# Designing a minibinder against ribonuclease VapC

The target is the bacterial ribonuclease VapC.

Target sequence: MPLFDTDVLIDILRGKAGAKEAVLKYSGMENLISVITYGEILFGMREHEDEKTLMFLNAFKTVGVEKETAEIALDIKRRSKGHSLELYDCLIAAIAIKRNIPLITRNKKHYPDKRVRVITPEY

Starting binder: MKSIFDKVSERFDLTDADLFALNVYLNLKAGRSLEEVVKVARPSNVSEEEFEKKYRKIAEYIKELLQ

The two are predicted to dock like this:
Amino acid sequence: MPLFDTDVLIDILRGKAGAKEAVLKYSGMENLISVITYGEILFGMREHEDEKTLMFLNAFKTVGVEKETAEIALDIKRRSKGHSLELYDCLIAAIAIKRNIPLITRNKKHYPDKRVRVITPEY
Amino acid sequence: MKSIFDKVSERFDLTDADLFALNVYLNLKAGRSLEEVVKVARPSNVSEEEFEKKYRKIAEYIKELLQ
Repeated sequence: MPLFDTDVLIDILRGKAGAKEAVLKYSGMENLISVITYGEILFGMREHEDEKTLMFLNAFKTVGVEKETAEIALDIKRRSKGHSLELYDCLIAAIAIKRNIPLITRNKKHYPDKRVRVITPEY
Repeated sequence: MKSIFDKVSERFDLTDADLFALNVYLNLKAGRSLEEVVKVARPSNVSEEEFEKKYRKIAEYIKELLQ
């Protein structure tokens, strides 16, 4: 049951070679994205893309952020001194930690906390 | 080893249906029924005739490959 990061989904939407195959390779019975990833993709889509993008996102189960998730994200930021971590990356990392699931991303440097099990697909 | 997309593209033109095929694959793999999946994934800009000739057949083939 993996958590897919925003960059991998954007690569699929943009037709980057190998990105769909990477999702297939790491896919399980349930394939998760955070509500942060969902929102980033929605806010980044052009108006004529609405239906196609929403259909694509419906292939994934969207998981939310709760108060505990935000508290874990703060812990991640504080434990990662020397890194300039954004709130959204810390929230995504916190979801992966809380659910004890791998995070599939090509932005490994955004996730320095070793409690996050990062899998970096090659493509 | 051929990916499921390689196999599907040998039989169907995926130019405008690649994301439909991916959606179908992931939802069938998650245990949803074919009819539920095609209803949700159906593109609104595709005629009923084109849907039955191409999109439904793609979905049926993906289900076959997953068996």

Every structure and every shift in binding described here is a computational prediction, unconfirmed by measurement.

## Variant 1

Q: The binder's A30, in helix 2, only grazes target M29. Could you tell me whether A to K at position 30 improves predicted affinity?

A: No, predicted affinity drops. The variant has no reliable pose, so there are no contacts to explain the loss. The starting design remains the baseline.

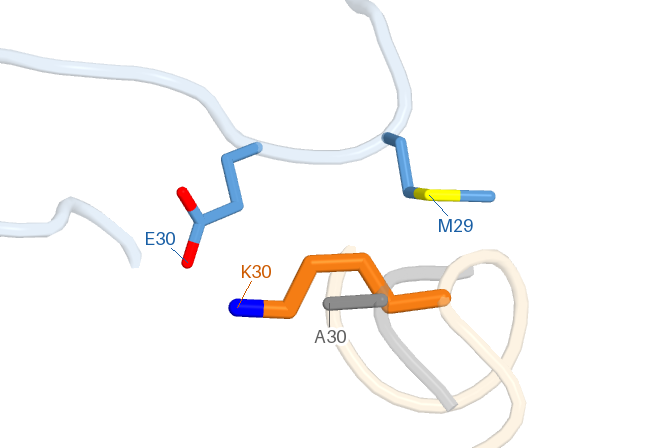
A to K at position 30 near target M29 and E30, with the old side chain gray, the new one orange and target residues blue. In every panel, a dashed line is a polar contact in that particular model; the text goes by what most predictions agree on, which may be fewer bonds.

## Variant 2

Q: In helix 2, binder L26 rests against target V23 and F60, while binder K29 hydrogen-bonds to target S27 and its backbone. What follows from L to I at position 26 with K to F at position 29?

A: Predicted affinity falls sharply, and the binder cannot be placed with confidence. Phenylalanine cannot make lysine's hydrogen bonds, and isoleucine branches closer to the backbone than leucine, so either change could be responsible. Neither is kept.

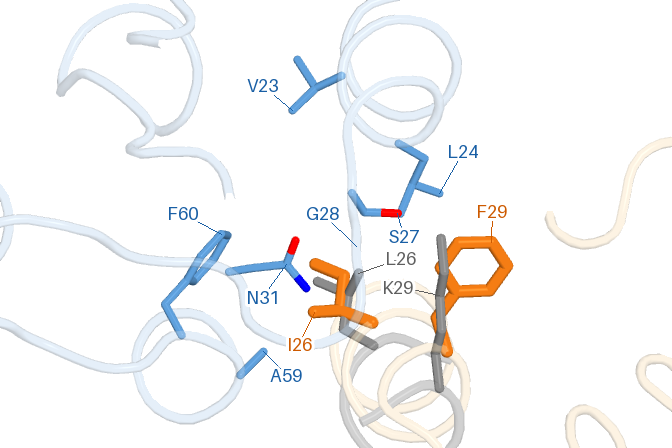
The changes at positions 26 and 29, with target V23, S27 and F60 among the residues drawn.

## Variant 3

Q: Binder F20 and A30, both in helix 2, brush target M55 and M29 respectively. Does F to V at position 20, with A to I at position 30, give better affinity than the baseline?

A: No, predicted affinity is much poorer, with no dependable pose. Both new residues are beta-branched, which may unsettle the helix. The baseline stands.

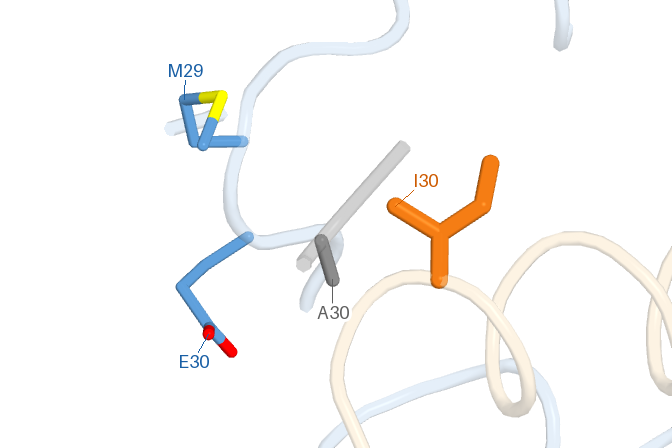
A to I at position 30, laid onto the earlier pose beside target M29 and E30.

## Variant 4

Q: Neither binder L14, in a loop, nor binder V37, in helix 3, keeps steady contact with the target. What is your estimate for L to D at position 14 with V to I at position 37?

A: Binding strengthens greatly, by this estimate, although neither new residue holds a target contact. Elsewhere, binder F5, D16 and D18 gain packing against target E21, K52 and K20 respectively. Binder N23 loses its packing on target M55, and binder S44 its hydrogen bond to target E51.

The effect seems indirect, perhaps through the binder's own shape, and cannot be assigned to either change alone. Both enter the baseline.

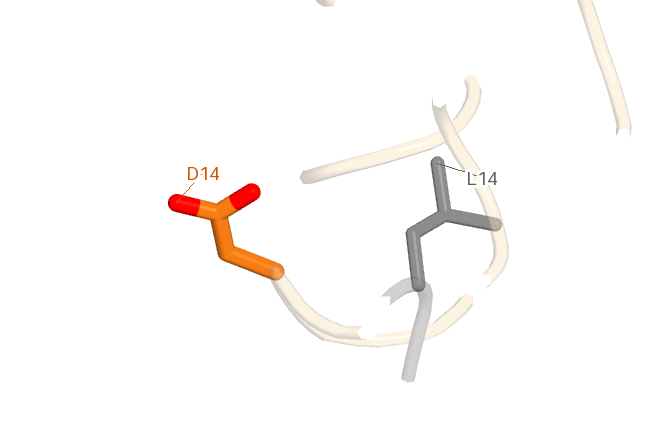
L to D at position 14, with the old binder laid onto the new pose and no target residue close enough to draw.

## Variant 5

Q: Binder K53, in helix 4, makes no lasting target contact. What does K to E at position 53 do to affinity?

A: It lowers predicted affinity. The glutamate also stays clear of the target, while binder L22 loses touch with target V23. The contacts do not explain how a charge reversal here has that effect. K53 stays.

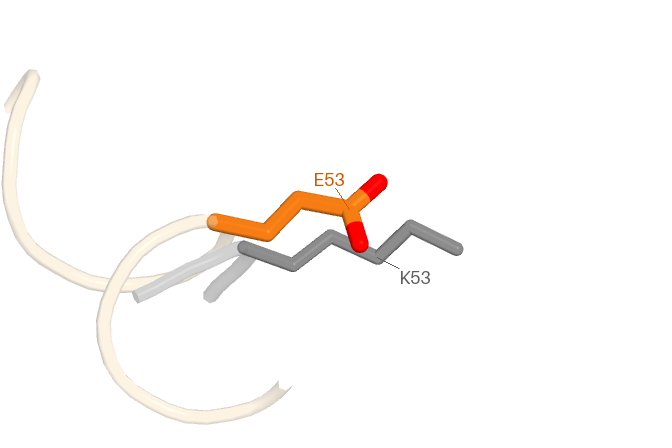
K to E at position 53, with no target residue near enough to draw.

## Variant 6

Q: Binder D18, in helix 2, lies against target K20 and forms a salt bridge with it, and binder A30 skims target M29. How does D to L at position 18, with A to K at position 30, look for binding?

A: Very poor: predicted binding deteriorates badly, and no trustworthy pose emerges. Leucine cannot pair with a lysine's charge, a plausible cost, but the change at position 30 has already hurt on its own. Both are dropped.

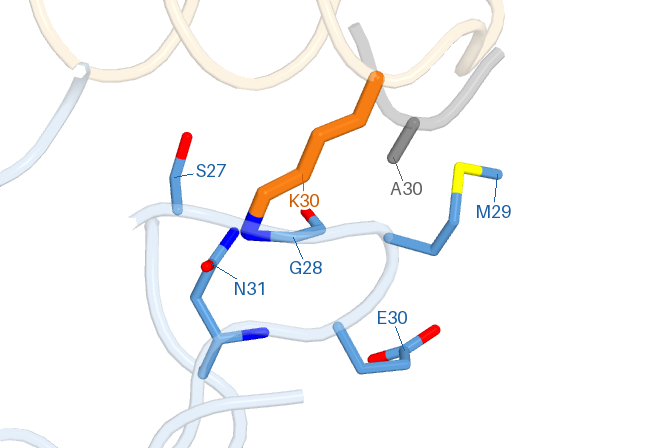
A to K at position 30, laid onto the earlier pose beside target residues S27 through N31.

## Variant 7

Q: Binder F5, in helix 1, meets target K20 and E21. In helix 2, binder L19 touches target F56, and binder N23 touches target A59 and hydrogen-bonds to the backbone of target M55. Could you tell me whether F to Y at position 5, L to D at position 19 and N to L at position 23 together improve affinity?

A: No, predicted affinity drops, and the pose shifts. Binder Y5 adds target L24 and a hydrogen bond to the backbone of target K20. Binder L23 lies on target M55 and F56, and binder N27 reaches target M55.

Binder D19 takes over the salt bridge to target K20, while binder D18 and D16 lose their hold on target K20 and K52. Putting a charge where leucine covered an aromatic ring may drive this rearrangement. The baseline is unchanged.

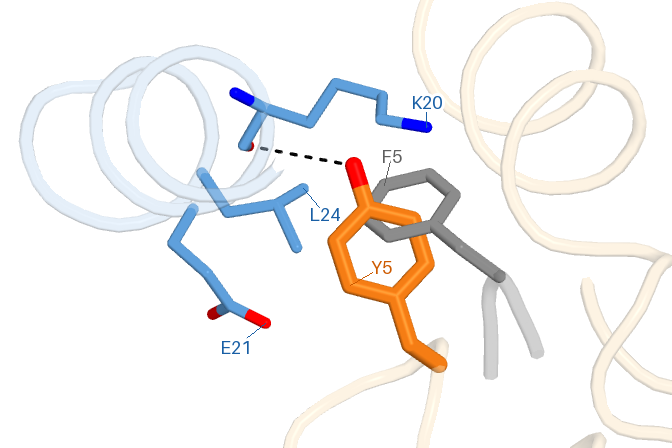
F to Y at position 5, with target K20, E21 and L24.

## Variant 8

Q: Binder F5 leans on target K20 and E21, and binder D18 pairs with that same lysine. Describe the effect of F to Y at position 5 with D to L at position 18.

A: Predicted affinity falls steeply, leaving no credible pose. Both variants with leucine at position 18 fare badly, which suggests that the acid matters, though neither isolates it. The changes are discarded.

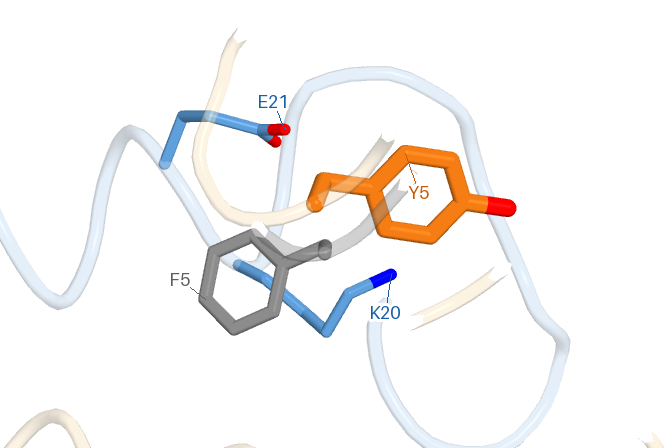
F to Y at position 5, laid onto the earlier pose beside target K20 and E21.

## Variant 9

Q: Binder L26 contacts target V23 and F60, and binder F51, in helix 4, contacts target M55. Does L to F at position 26, with F to Y at position 51, improve on the baseline?

A: No, predicted affinity is far poorer. Binder F26 keeps the old partners and adds target L24, S27, N31 and A59. However, binder Y51 now hardly reaches target M55, and binder L22 loses target I12. The larger ring at position 26 may prop the helix away, or the added hydroxyl may suit methionine poorly. More contacts at one position need not mean a better fit, and neither change is kept.

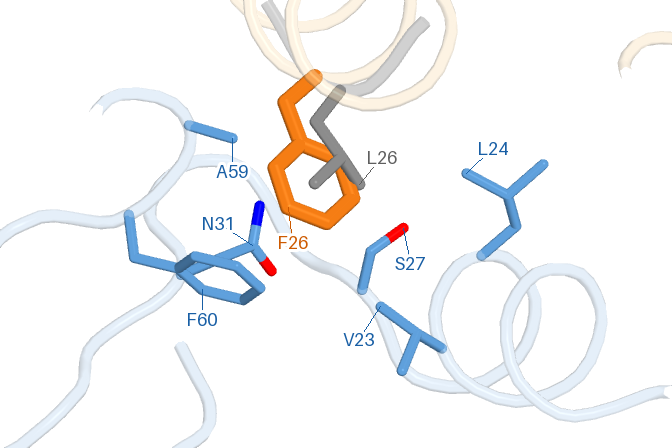
L to F at position 26, among target V23, L24, S27, N31, A59 and F60.

## Variant 10

Q: Binder L22, in helix 2, sits against target I12 and V23. Binder N23 touches target A59 and bonds to the backbone of target M55, and binder A30 grazes target M29. What is your estimate for L to I at position 22, N to L at position 23 and A to K at position 30?

A: Binding strengthens, by this estimate. Binder I22 nestles against target I12, K20 and F56, binder L23 against target N58 and A59, and binder K30 against target M29. Binder L26 trades target V23 and F60 for N31, and binder D18 loses its salt bridge.

Better nonpolar packing along helix 2 may outweigh the lost polar bonds. Lysine at position 30 hurt when tried alone, so its effect may depend on its neighbors. All three changes join the baseline.

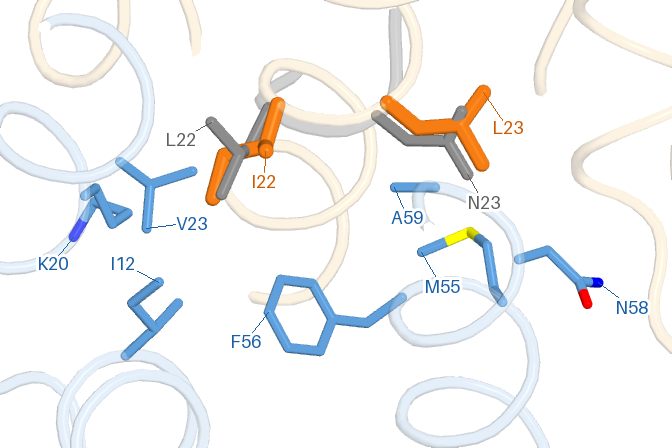
L to I at position 22 and N to L at position 23, with target I12, K20, F56, N58 and A59 among the residues drawn.

## Variant 11

Q: In the loop after helix 3, binder R42 just reaches target N58, and binder P43 presses on target E51, L54 and M55. What do R to V at position 42 and P to N at position 43 do to affinity?

A: They lower predicted affinity greatly. Neither new residue stays on the target. Binder A41 loses its backbone hydrogen bond to target N58, and binder L26 and F51 lose target N31 and M55 respectively. Binder D18 regains its salt bridge and binder V40 packs against target N58, without making up the loss. Proline's rigid ring probably both shapes the loop and supplies packing. The old loop stays.

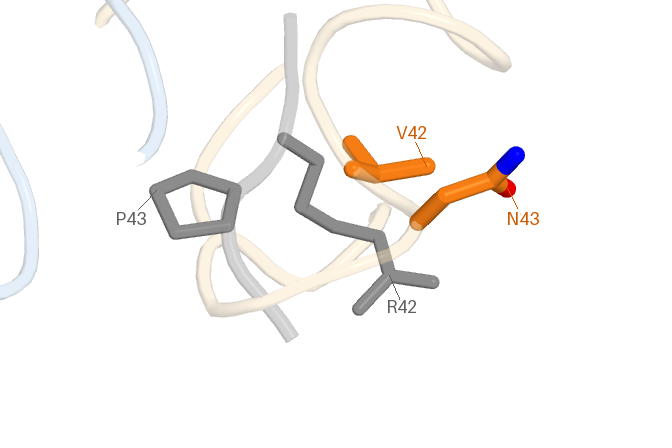
The changes at positions 42 and 43, with the old binder laid onto the new pose and no target residue close enough to draw.

## Variant 12

Q: Binder F5 covers target K20, E21 and L24, binder F20 rests on target M55, and binder K29 brushes target M29. How do F to H at position 5, F to I at position 20 and K to E at position 29 look for binding?

A: Very poor: predicted binding deteriorates sharply, and the pose is uncertain. Losing two phenylalanines may strip away nonpolar packing, though the charge reversal could also contribute. None is carried forward.

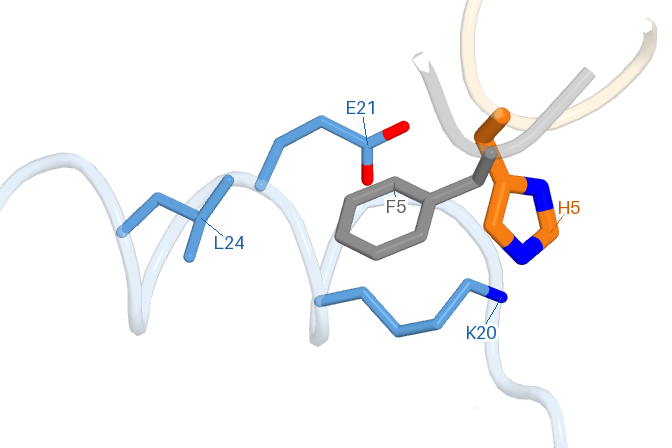
F to H at position 5, laid onto the earlier pose beside target K20, E21 and L24.

## Variant 13

Q: Binder F5 has those same three partners, and binder K30 lies along target M29. Could you tell me whether F to Y at position 5, with K to S at position 30, improves affinity?

A: No, predicted affinity drops a long way, with no convincing pose. Serine is probably too short to replace lysine's packing. Tyrosine at position 5 has now appeared in three losing variants, but never alone. The baseline holds.

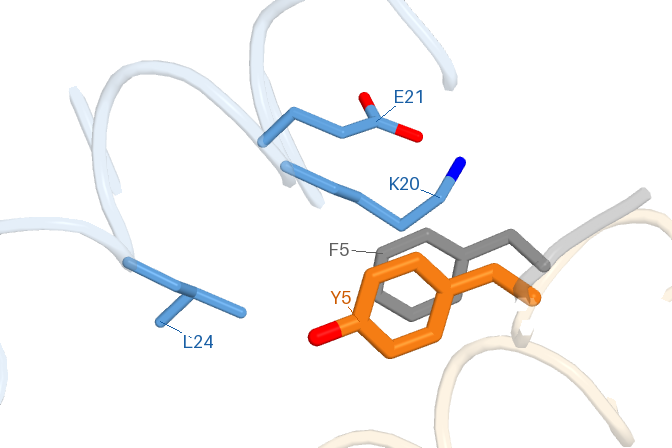
F to Y at position 5, next to target K20, E21 and L24.

## Variant 14

Q: Binder Y25, in helix 2, touches target L24, while the backbones of binder V40 and A41, in helix 3, hydrogen-bond to target N58. Describe the effect of Y to K at position 25, V to E at position 40 and A to E at position 41.

A: Predicted affinity falls heavily, and no pose can be trusted. Three charges replace uncharged side chains at the interface, where shedding their surrounding water may be costly. All three are set aside.

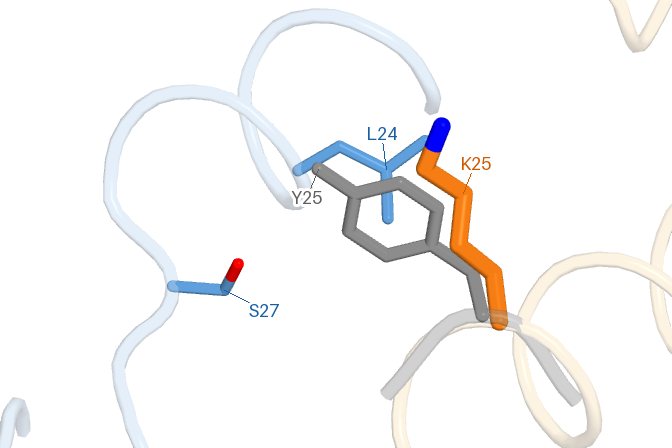
Y to K at position 25, with target L24 and S27.

## Variant 15

Q: Binder D18 still touches target K20, without a salt bridge. Does D to E at position 18 give better affinity than the baseline?

A: Yes, predicted affinity is better. Binder E18 keeps the packing and restores the salt bridge to target K20. Glutamate's extra methylene probably brings the charge within reach. This change stands alone, so it earns the credit, and it enters the baseline.

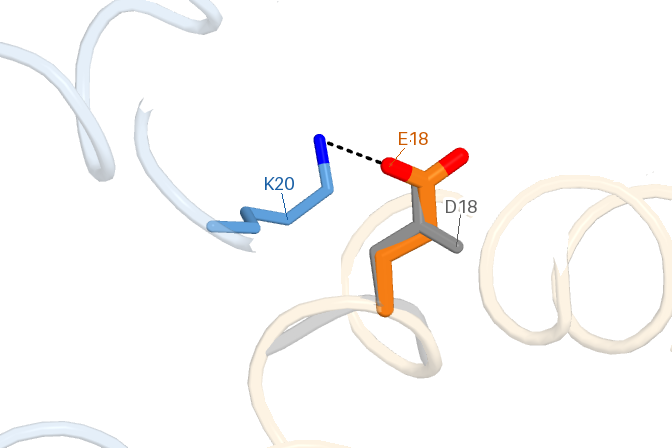
D to E at position 18, beside target K20.

## Variant 16

Q: Binder F5 covers target K20, E21 and L24. Binder K30 touches target M29 and forms a salt bridge with target E30, and binder Y55, in helix 4, meets target M55. What is your estimate for F to V at position 5, K to L at position 30 and Y to L at position 55?

A: Binding weakens greatly, by this estimate, and the binder has no well-defined pose. Two aromatic rings and a charge partner disappear together, and any of these losses could matter. The baseline is retained.

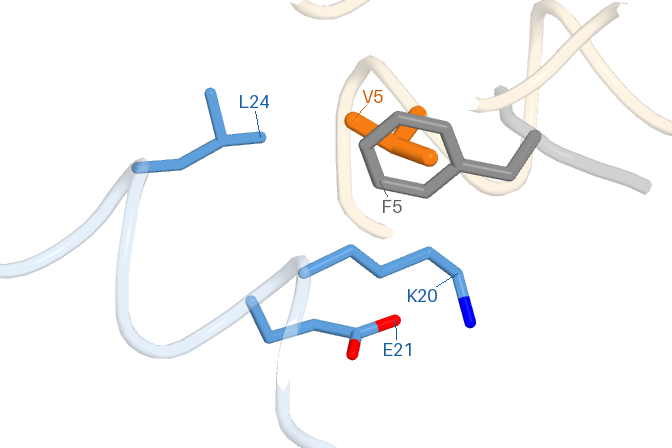
F to V at position 5, with target K20, E21 and L24.

## What VapC wants from a binder

The best design overall is variant 15, which combines the changes from variants 4, 10 and 15. Its modelled interface is confident, and it is predicted to bind far better than the starting design.

Final binder: MKSIFDKVSERFDDTDAELFAILVYLNLKKGRSLEEIVKVARPSNVSEEEFEKKYRKIAEYIKELLQ

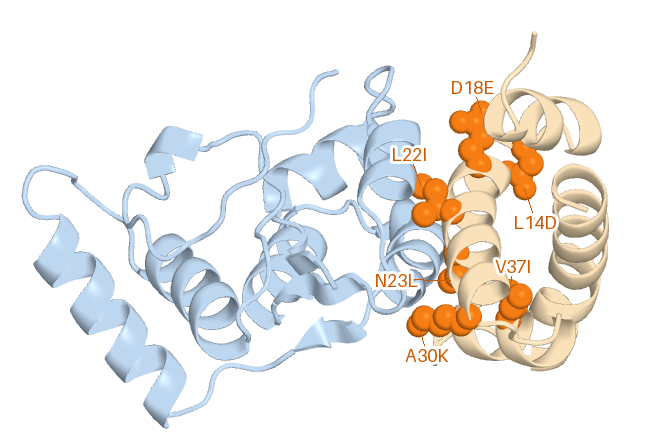
The final complex, with the target pale blue, the binder pale orange and side chains that differ from the start shown as orange spheres.

The predictions favor a nonpolar face on helix 2. Binder L19 and I22 share target F56 and reach target L13 and I12 respectively, while binder L23 covers target N58 and A59. Aromatic rings flank this face: binder F5 and Y25 meet target L24, and binder F20, F51 and Y55 surround target M55.

Around that packing, the predictions favor matched polar groups. The clearest case is glutamate at binder position 18, facing target K20. Binder K30 pairs with target E30, although lysine was accepted there only alongside I22 and L23, and binder K29 hydrogen-bonds to target S27. The backbones of binder V40 and A41 hold target N58, with binder P43 seated on target E51, L54 and M55. Away from the interface, the favored binder has D14 with I37, and retains K53.

The predictions discourage replacing F5, removing the acid at position 18, changing L26, losing the loop proline and putting charges on the nonpolar face. Each of these cautions comes from variants with several changes, so they are firmer about the combinations than about any single residue.